Biochemist: The target is a ChrR-like cupin domain-containing protein from Bacillales: MKQQHFISKIGDRQWKKGVFHNSEYQPLWKERTEKSRTEAFIVKLNPGGFIPVHNHPGREYAYVLEGRMLAGGEPMEQGDFLTAGPGELHDIRTDTGVIFFIVIEEPIEIVEDSDD

The starting antibody Fv, numbered sequentially along each chain, is: VH: EVQLVQSGAEVKKPGSSVKVSCKASGYTSGLGIISWVRQAPGQGLEWMGVIFALRGNTNYAQKFQGRVTITADESTSTAYMELSSLRSEDTAVYYCARLRFTFNVWIMYWGQGTLVTVSS VL: NFMLTQPHSVSESPGKTVTISCTRSSGSDQKAPIQWYQQRPGSAPTTVIYEDDERPSGVPDRFSGSIDSSSNSASLTISGLKTEDEADYYCQSYDFSLRDLVFGGGTKLTVL

Predicted starting complex, target first:
Amino acid sequence: MKQQHFISKIGDRQWKKGVFHNSEYQPLWKERTEKSRTEAFIVKLNPGGFIPVHNHPGREYAYVLEGRMLAGGEPMEQGDFLTAGPGELHDIRTDTGVIFFIVIEEPIEIVEDSDD
Amino acid sequence: EVQLVQSGAEVKKPGSSVKVSCKASGYTSGLGIISWVRQAPGQGLEWMGVIFALRGNTNYAQKFQGRVTITADESTSTAYMELSSLRSEDTAVYYCARLRFTFNVWIMYWGQGTLVTVSS
Amino acid sequence: NFMLTQPHSVSESPGKTVTISCTRSSGSDQKAPIQWYQQRPGSAPTTVIYEDDERPSGVPDRFSGSIDSSSNSASLTISGLKTEDEADYYCQSYDFSLRDLVFGGGTKLTVL
């Protein structure tokens, strides 16, 4: 089957409740080939939101669309970009809220329970 | 391609313990996140707990707290589930399962199951 | 801290369509996506639907999933029923407060 480009329109998406504290997400696209598990999302962390320390078995690419967050304790604001790969552990935290675009080439691996 | 191969069936007496193994092959990112699910004869699926193999931390279903221990050995790509103080109602098929954990949690791969029979 | 309720059994003739329901208890205030697993007799379960309506590679498109937010339920629909579809079907979700997987009680599908 021939692959064609894909467009996800904002009007066709709804926020889904995430498993992480004060998190929501919108799936954008999921690769459907045997060679790739790449997925793309919009993620919203509401104030106090938190993603526990995790590993990146495949490389992730994140771009802050709105607000601010700490990635492994390092600040990121609107327009900032992050990439992380295998063995590069970090958590994500926000005091005031953040919305970011993310692509992951493989599922992340949570390496500890979310204890705060 | 990815396979979870479990140890063989066991017959145990009440009050004893059983330790079931689950060996992963066919993937390169380590053992990952392994859960255990059991199914008593004629019954549904019952979640027991999970191990996050990289750090070794666990979370157990409340029903099994104090009786279940889940461990992992990354050097052999093997997870283990030990259930102690066995009773006849623990007779079940025990499955290991590899989870996918993003913004949803579901089972990617199931082991073949291990029948544990608890009888006097 | 919620339960998933499924009918105990459903049956339908080959070639027809069946729908299996999965209802989340009314006390739930969070709604993680629903997965569906098929278990043939003597076999381990396999995933036929994840994230409410997604099919893993190799699952026929006659299997579909849907949700109904107004009734707090999900459905697995199997069209063009085949005798090989005779199995137990389980829904599953995630409990955010307990951080564990929740399974429905299972539905036995008989293809007559």

Structural biologist: Every structure and effect we discuss is computed rather than measured.

Biochemist: The first step is VH p.Phe101Tyr, in CDR-H3. The starting design has no reliable pose, so the phenylalanine's contacts are unknown. True or false: this strengthens binding.

Structural biologist: True; predicted binding improves greatly, making this the reference, our best so far. VH Tyr101 rests against target Phe20 and Ile110. Its ring suits those hydrophobic neighbours, though they don't explain why the hydroxyl helps.

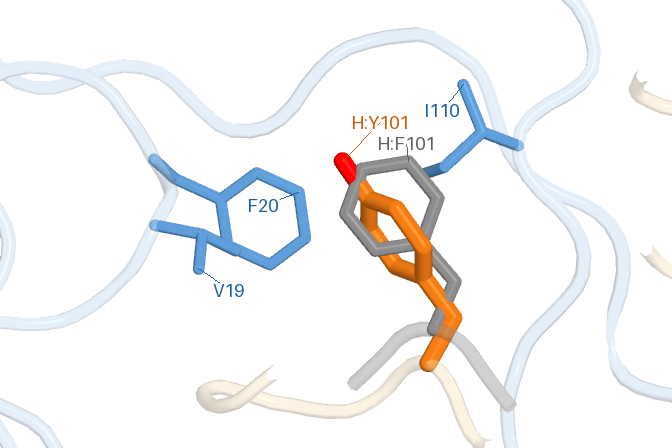
VH p.Phe101Tyr, with the old side chain gray, the new one orange, and target Val19, Phe20 and Ile110 blue. These views use one predicted model apiece and draw its polar contacts as dashes; the text counts only contacts that most of the models share.

Biochemist: VL Asp52, in CDR-L2, forms a salt bridge with target Lys16. Would p.Asp52Gln make the binder better?

Structural biologist: Probably not; it looks far worse in the prediction. Glutamine finds no lasting contact, presumably because a neutral amide cannot replace the charge pairing.

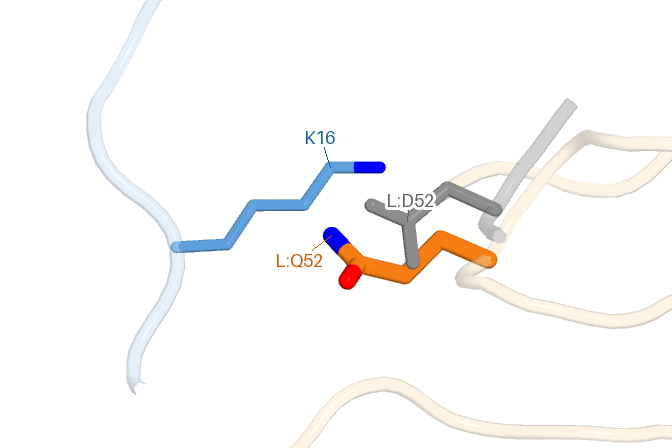
VL p.Asp52Gln beside target Lys16.

Biochemist: VL Pro33, in CDR-L1, lies against target Tyr25. Would you keep p.Pro33His or drop it?

Structural biologist: Drop it; predicted binding suffers badly. No dependable pose emerges, so I can only suppose that proline's compact, rigid ring fits there or shapes the loop.

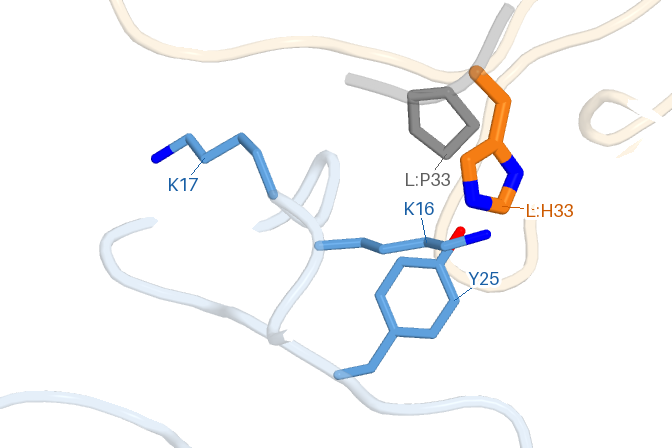
VL p.Pro33His with target Lys16, Lys17 and Tyr25.

Biochemist: VH Phe103, in CDR-H3, nestles among target Phe20, Tyr25, Phe41 and Val43, and shares a backbone hydrogen bond with target Val19. True or false: p.Phe103Asn strengthens binding.

Structural biologist: False; modelled binding gets much weaker, and the pose becomes uncertain. A small polar side chain probably leaves that hydrophobic pocket unfilled.

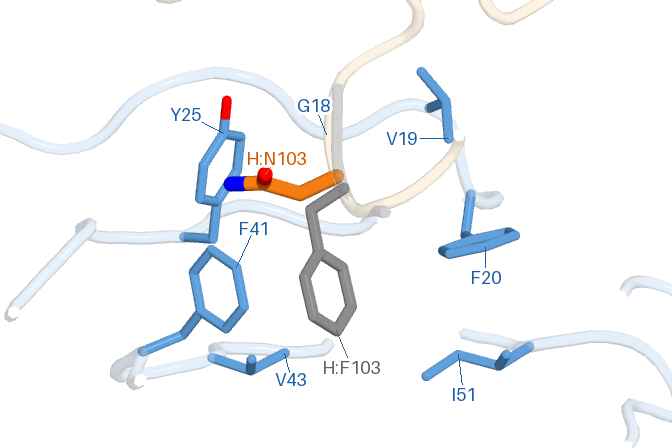
VH p.Phe103Asn laid onto the earlier pose, with target Val19, Phe20, Tyr25, Phe41 and Val43.

Biochemist: Would VH p.Phe103Trp, in the same pocket, make the binder better?

Structural biologist: Probably not; the prediction is far worse, again without a trustworthy pose. Tryptophan is aromatic, but its double ring may be too bulky to fit comfortably.

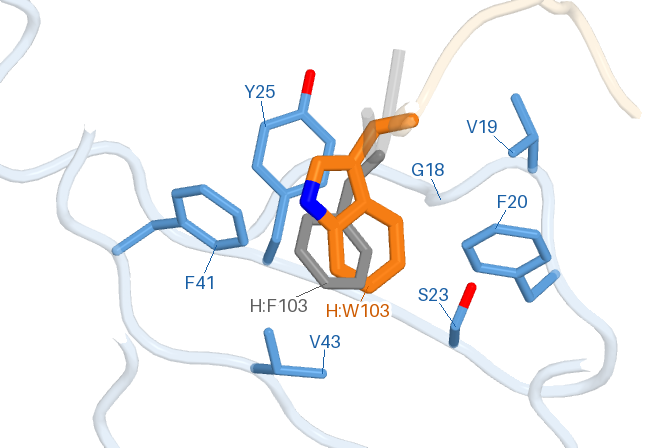
VH p.Phe103Trp with target Phe20, Tyr25, Phe41 and Val43.

Biochemist: VH p.Phe103Tyr adds just a hydroxyl to the ring in that pocket. Keep or drop?

Structural biologist: Drop it; predicted binding suffers, though less severely. Tyrosine retains the backbone bond and the same neighbours, so lost contacts aren't the explanation. Burying a hydroxyl without a partner may be the cost.

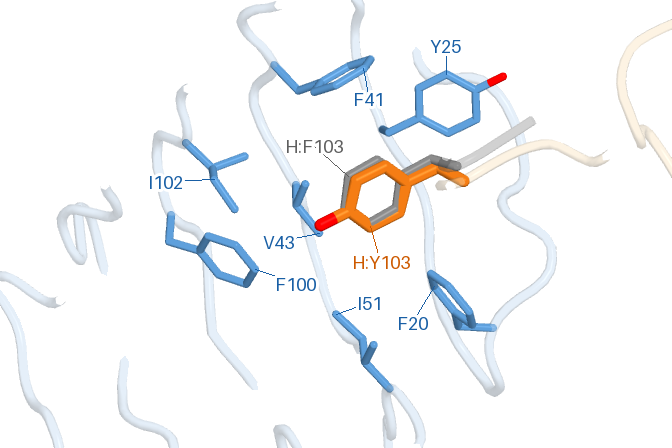
VH p.Phe103Tyr among target Phe20, Tyr25, Phe41, Val43 and Ile102.

Biochemist: This step pairs the pocket phenylalanine with a CDR-L2 serine that has no stable target contact. True or false: VH p.Phe103Trp + VL p.Ser57Trp strengthens binding.

Structural biologist: False; computed binding gets weaker, and the reference stands. VH Trp103 occupies the pocket and reaches target Ile51, but lacks the backbone bond. VL Trp57 meets target Thr33 and Glu34. Elsewhere, VL Gln30 gains contact with target Lys17, while VL Glu51 loses its hydrogen bond to target Tyr25. The pair fares less badly than VH p.Phe103Trp alone, suggesting partial compensation by the VL substitution.

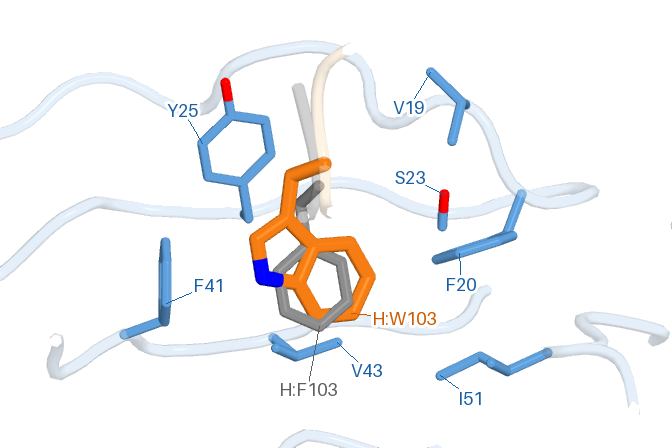
VH p.Phe103Trp in the paired variant, with target Val19, Phe20, Tyr25, Phe41, Val43 and Ile51.

Biochemist: VL Lys31, in CDR-L1, only grazes target Trp15 and Lys17. Would p.Lys31Leu be an improvement?

Structural biologist: Probably, yes; predicted binding improves, and this becomes the reference. Leucine just brushes target Lys17, while VH Ser29 gains a hydrogen bond to target Arg37. Removing a positive charge near a lysine may help, but such slight contacts settle little.

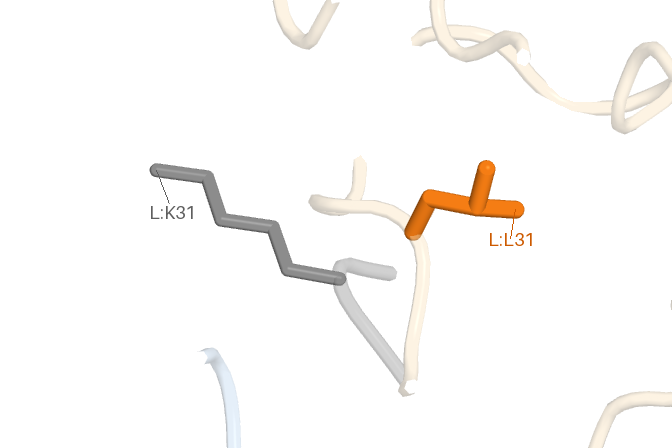
VL p.Lys31Leu, with the old binder laid onto the new pose and no target residue close enough to draw.

Biochemist: VH Phe52, in CDR-H2, presses against target Glu109 and Ile110. Would you keep p.Phe52Arg?

Structural biologist: No; modelled binding suffers greatly. Arginine merely skims target Ile110 and Glu112. The VH Ser29 hydrogen bond disappears, as does contact between VL Phe96 and target Pro52. Despite the nearby acids, this position seems to need ring packing more than positive charge.

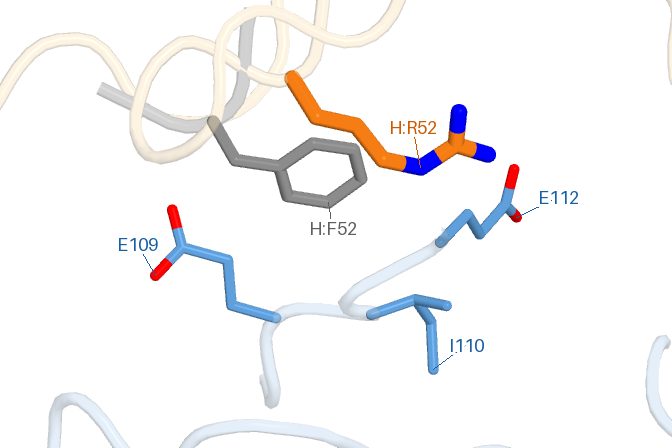
VH p.Phe52Arg with target Glu109, Ile110 and Glu112.

Biochemist: VH Arg100, in CDR-H3, touches target Pro107, forms a salt bridge with target Glu39, and hydrogen-bonds to the backbone of target Arg37, close to that residue's positive charge. True or false: p.Arg100Tyr strengthens binding.

Structural biologist: True; predicted binding improves, giving a new reference. Tyrosine stays against target Pro107 and hydrogen-bonds to target Arg37. The pose shifts, bringing VH Ile33 onto target Glu109 and Ile110, and VH Phe52 onto target Asp113. Meanwhile VH Ser29 loses its hydrogen bond, VL Pro33 leaves target Lys17, and VL Glu51 leaves target Lys16. Relieved repulsion and fresh packing plausibly outweigh the lost salt bridge.

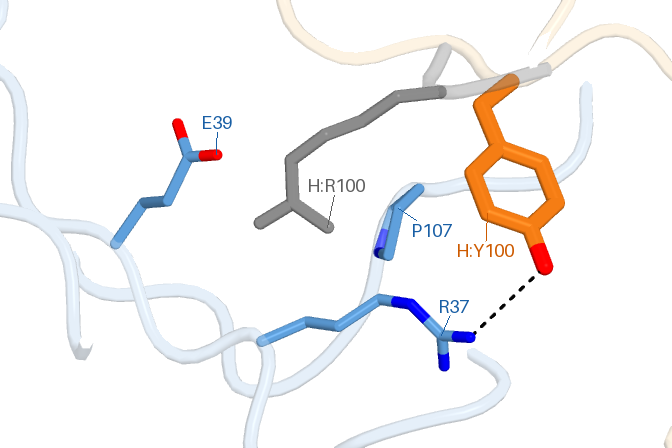
VH p.Arg100Tyr with target Arg37, Glu39 and Pro107.

Biochemist: VL Asp52 still pairs with target Lys16. Would p.Asp52Leu make the binder better?

Structural biologist: Probably not; it is predicted to be worse. Leucine hardly reaches the lysine. As with glutamine, the missing negative charge is the likely cause.

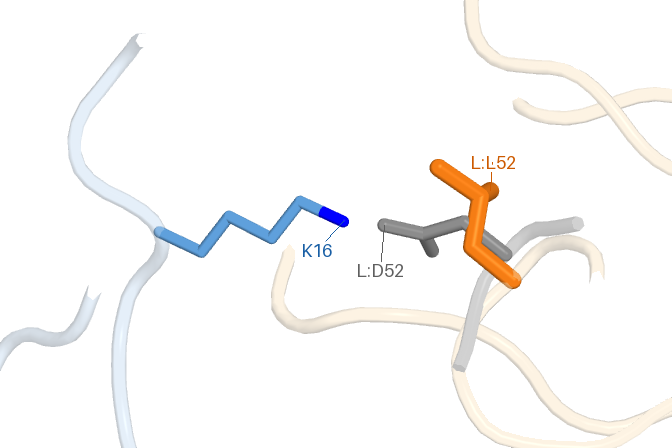
VL p.Asp52Leu beside target Lys16.

Biochemist: VL Gln30, in CDR-L1, hydrogen-bonds to the backbone of target Trp15. VL Phe96, in CDR-L3, covers target Lys17, Gly18 and Val19. Would you keep or drop VL p.Gln30Lys + VL p.Phe96Thr?

Structural biologist: Keep it; computed binding improves, and both substitutions enter the reference. VL Lys30 preserves the hydrogen bond, lies against target Lys17 and bonds to it through its own backbone. VL Thr96 touches only target Val19. VL Arg99 gains a hydrogen bond to the backbone of target Asp113, although VH Tyr109 loses one to target Arg37 and VL Arg24 now sits near the like-charged target Lys17. The new bonds may explain the gain, but neither substitution can be credited alone.

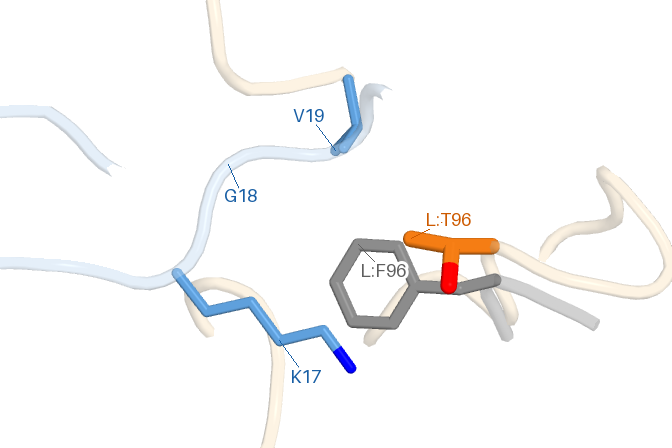
VL p.Phe96Thr with target Lys17, Gly18 and Val19.

Biochemist: VH Ile33, in CDR-H1, leans on target Glu109 and Ile110, while VH Tyr109, in CDR-H3, now has no persistent contact. True or false: VH p.Ile33Val + VH p.Tyr109Trp strengthens binding.

Structural biologist: False; predicted binding is essentially unchanged, so the reference stays. Valine only brushes target Ile110, and tryptophan finds no regular partner. The lost packing may matter little, unless the substitutions offset each other.

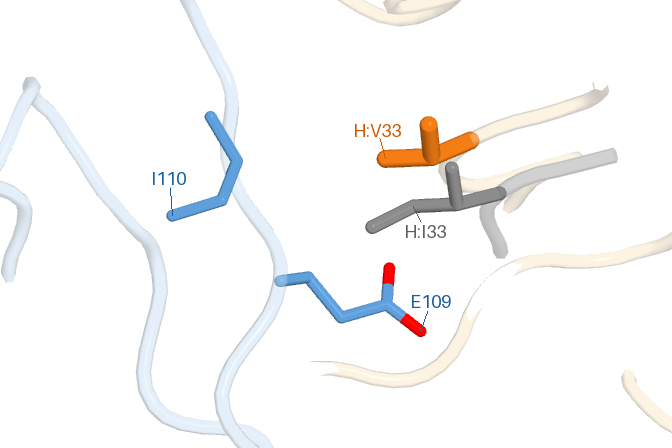
VH p.Ile33Val with target Glu109 and Ile110.

Biochemist: Would VH p.Tyr109Pro, replacing that same unengaged tyrosine, make the binder better?

Structural biologist: Probably not; the prediction looks unchanged, and tyrosine stays. Proline makes no sustained contact either, which probably explains the tolerance.

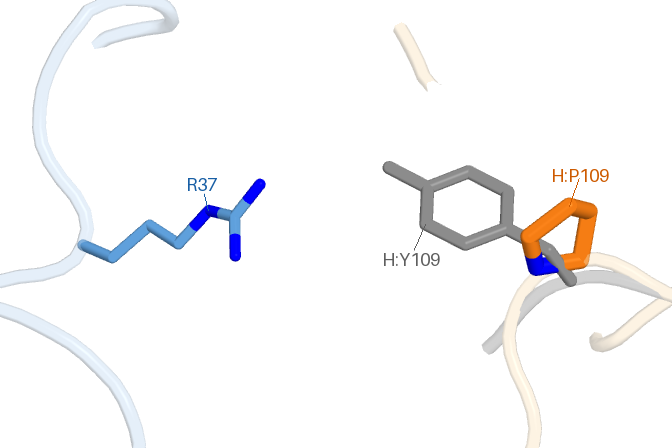
VH p.Tyr109Pro with target Arg37.

Biochemist: Which design ranks best overall?

Structural biologist: The one carrying VH p.Arg100Tyr + VH p.Phe101Tyr + VL p.Gln30Lys + VL p.Lys31Leu + VL p.Phe96Thr. It has a confidently modelled interface and is predicted to bind far better than the start: VH: EVQLVQSGAEVKKPGSSVKVSCKASGYTSGLGIISWVRQAPGQGLEWMGVIFALRGNTNYAQKFQGRVTITADESTSTAYMELSSLRSEDTAVYYCARLYYTFNVWIMYWGQGTLVTVSS VL: NFMLTQPHSVSESPGKTVTISCTRSSGSDKLAPIQWYQQRPGSAPTTVIYEDDERPSGVPDRFSGSIDSSSNSASLTISGLKTEDEADYYCQSYDTSLRDLVFGGGTKLTVL

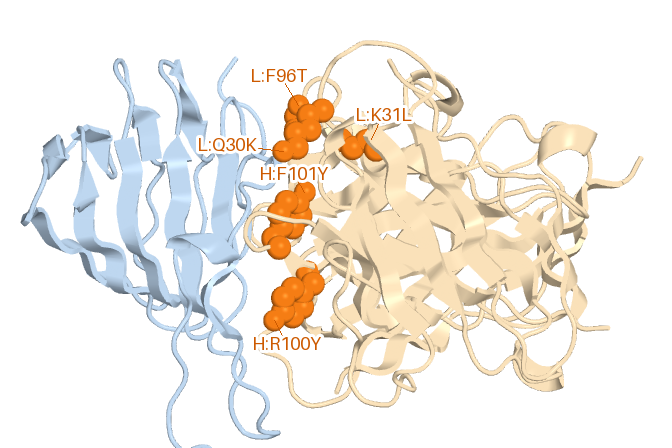
The whole final complex, with the target pale blue, the binder pale orange, and side chains differing from the start as orange spheres.

Biochemist: What does this target want from a binder?

Structural biologist: The predictions favor an aromatic CDR-H3 at the centre. VH Phe103 fills the pocket of target Phe20, Tyr25, Phe41, Val43 and Ile102. VH Tyr101 covers target Val19, Phe20 and Ile110 and pairs backbones with target Ile108, while the uncharged VH Tyr100 meets target Pro107. Alongside, VH Phe52 supplies a ring against target Ile110, Val111 and Asp113.

In VL, they favor an acid at 52 for target Lys16, proline at 33 against target Tyr25, leucine over lysine at 31, and Lys30 together with Thr96. Further modelled salt bridges, untested by substitution, join VH Arg55 to target Glu112, and VL Asp29, Glu54 and Arg99 to target Lys17, Arg32 and Asp113, respectively.

VH 109 appears tolerant. The predictions argue against polar or larger side chains at VH 103, arginine at VH 52 or 100, histidine at VL 33, and removing the charge at VL 52.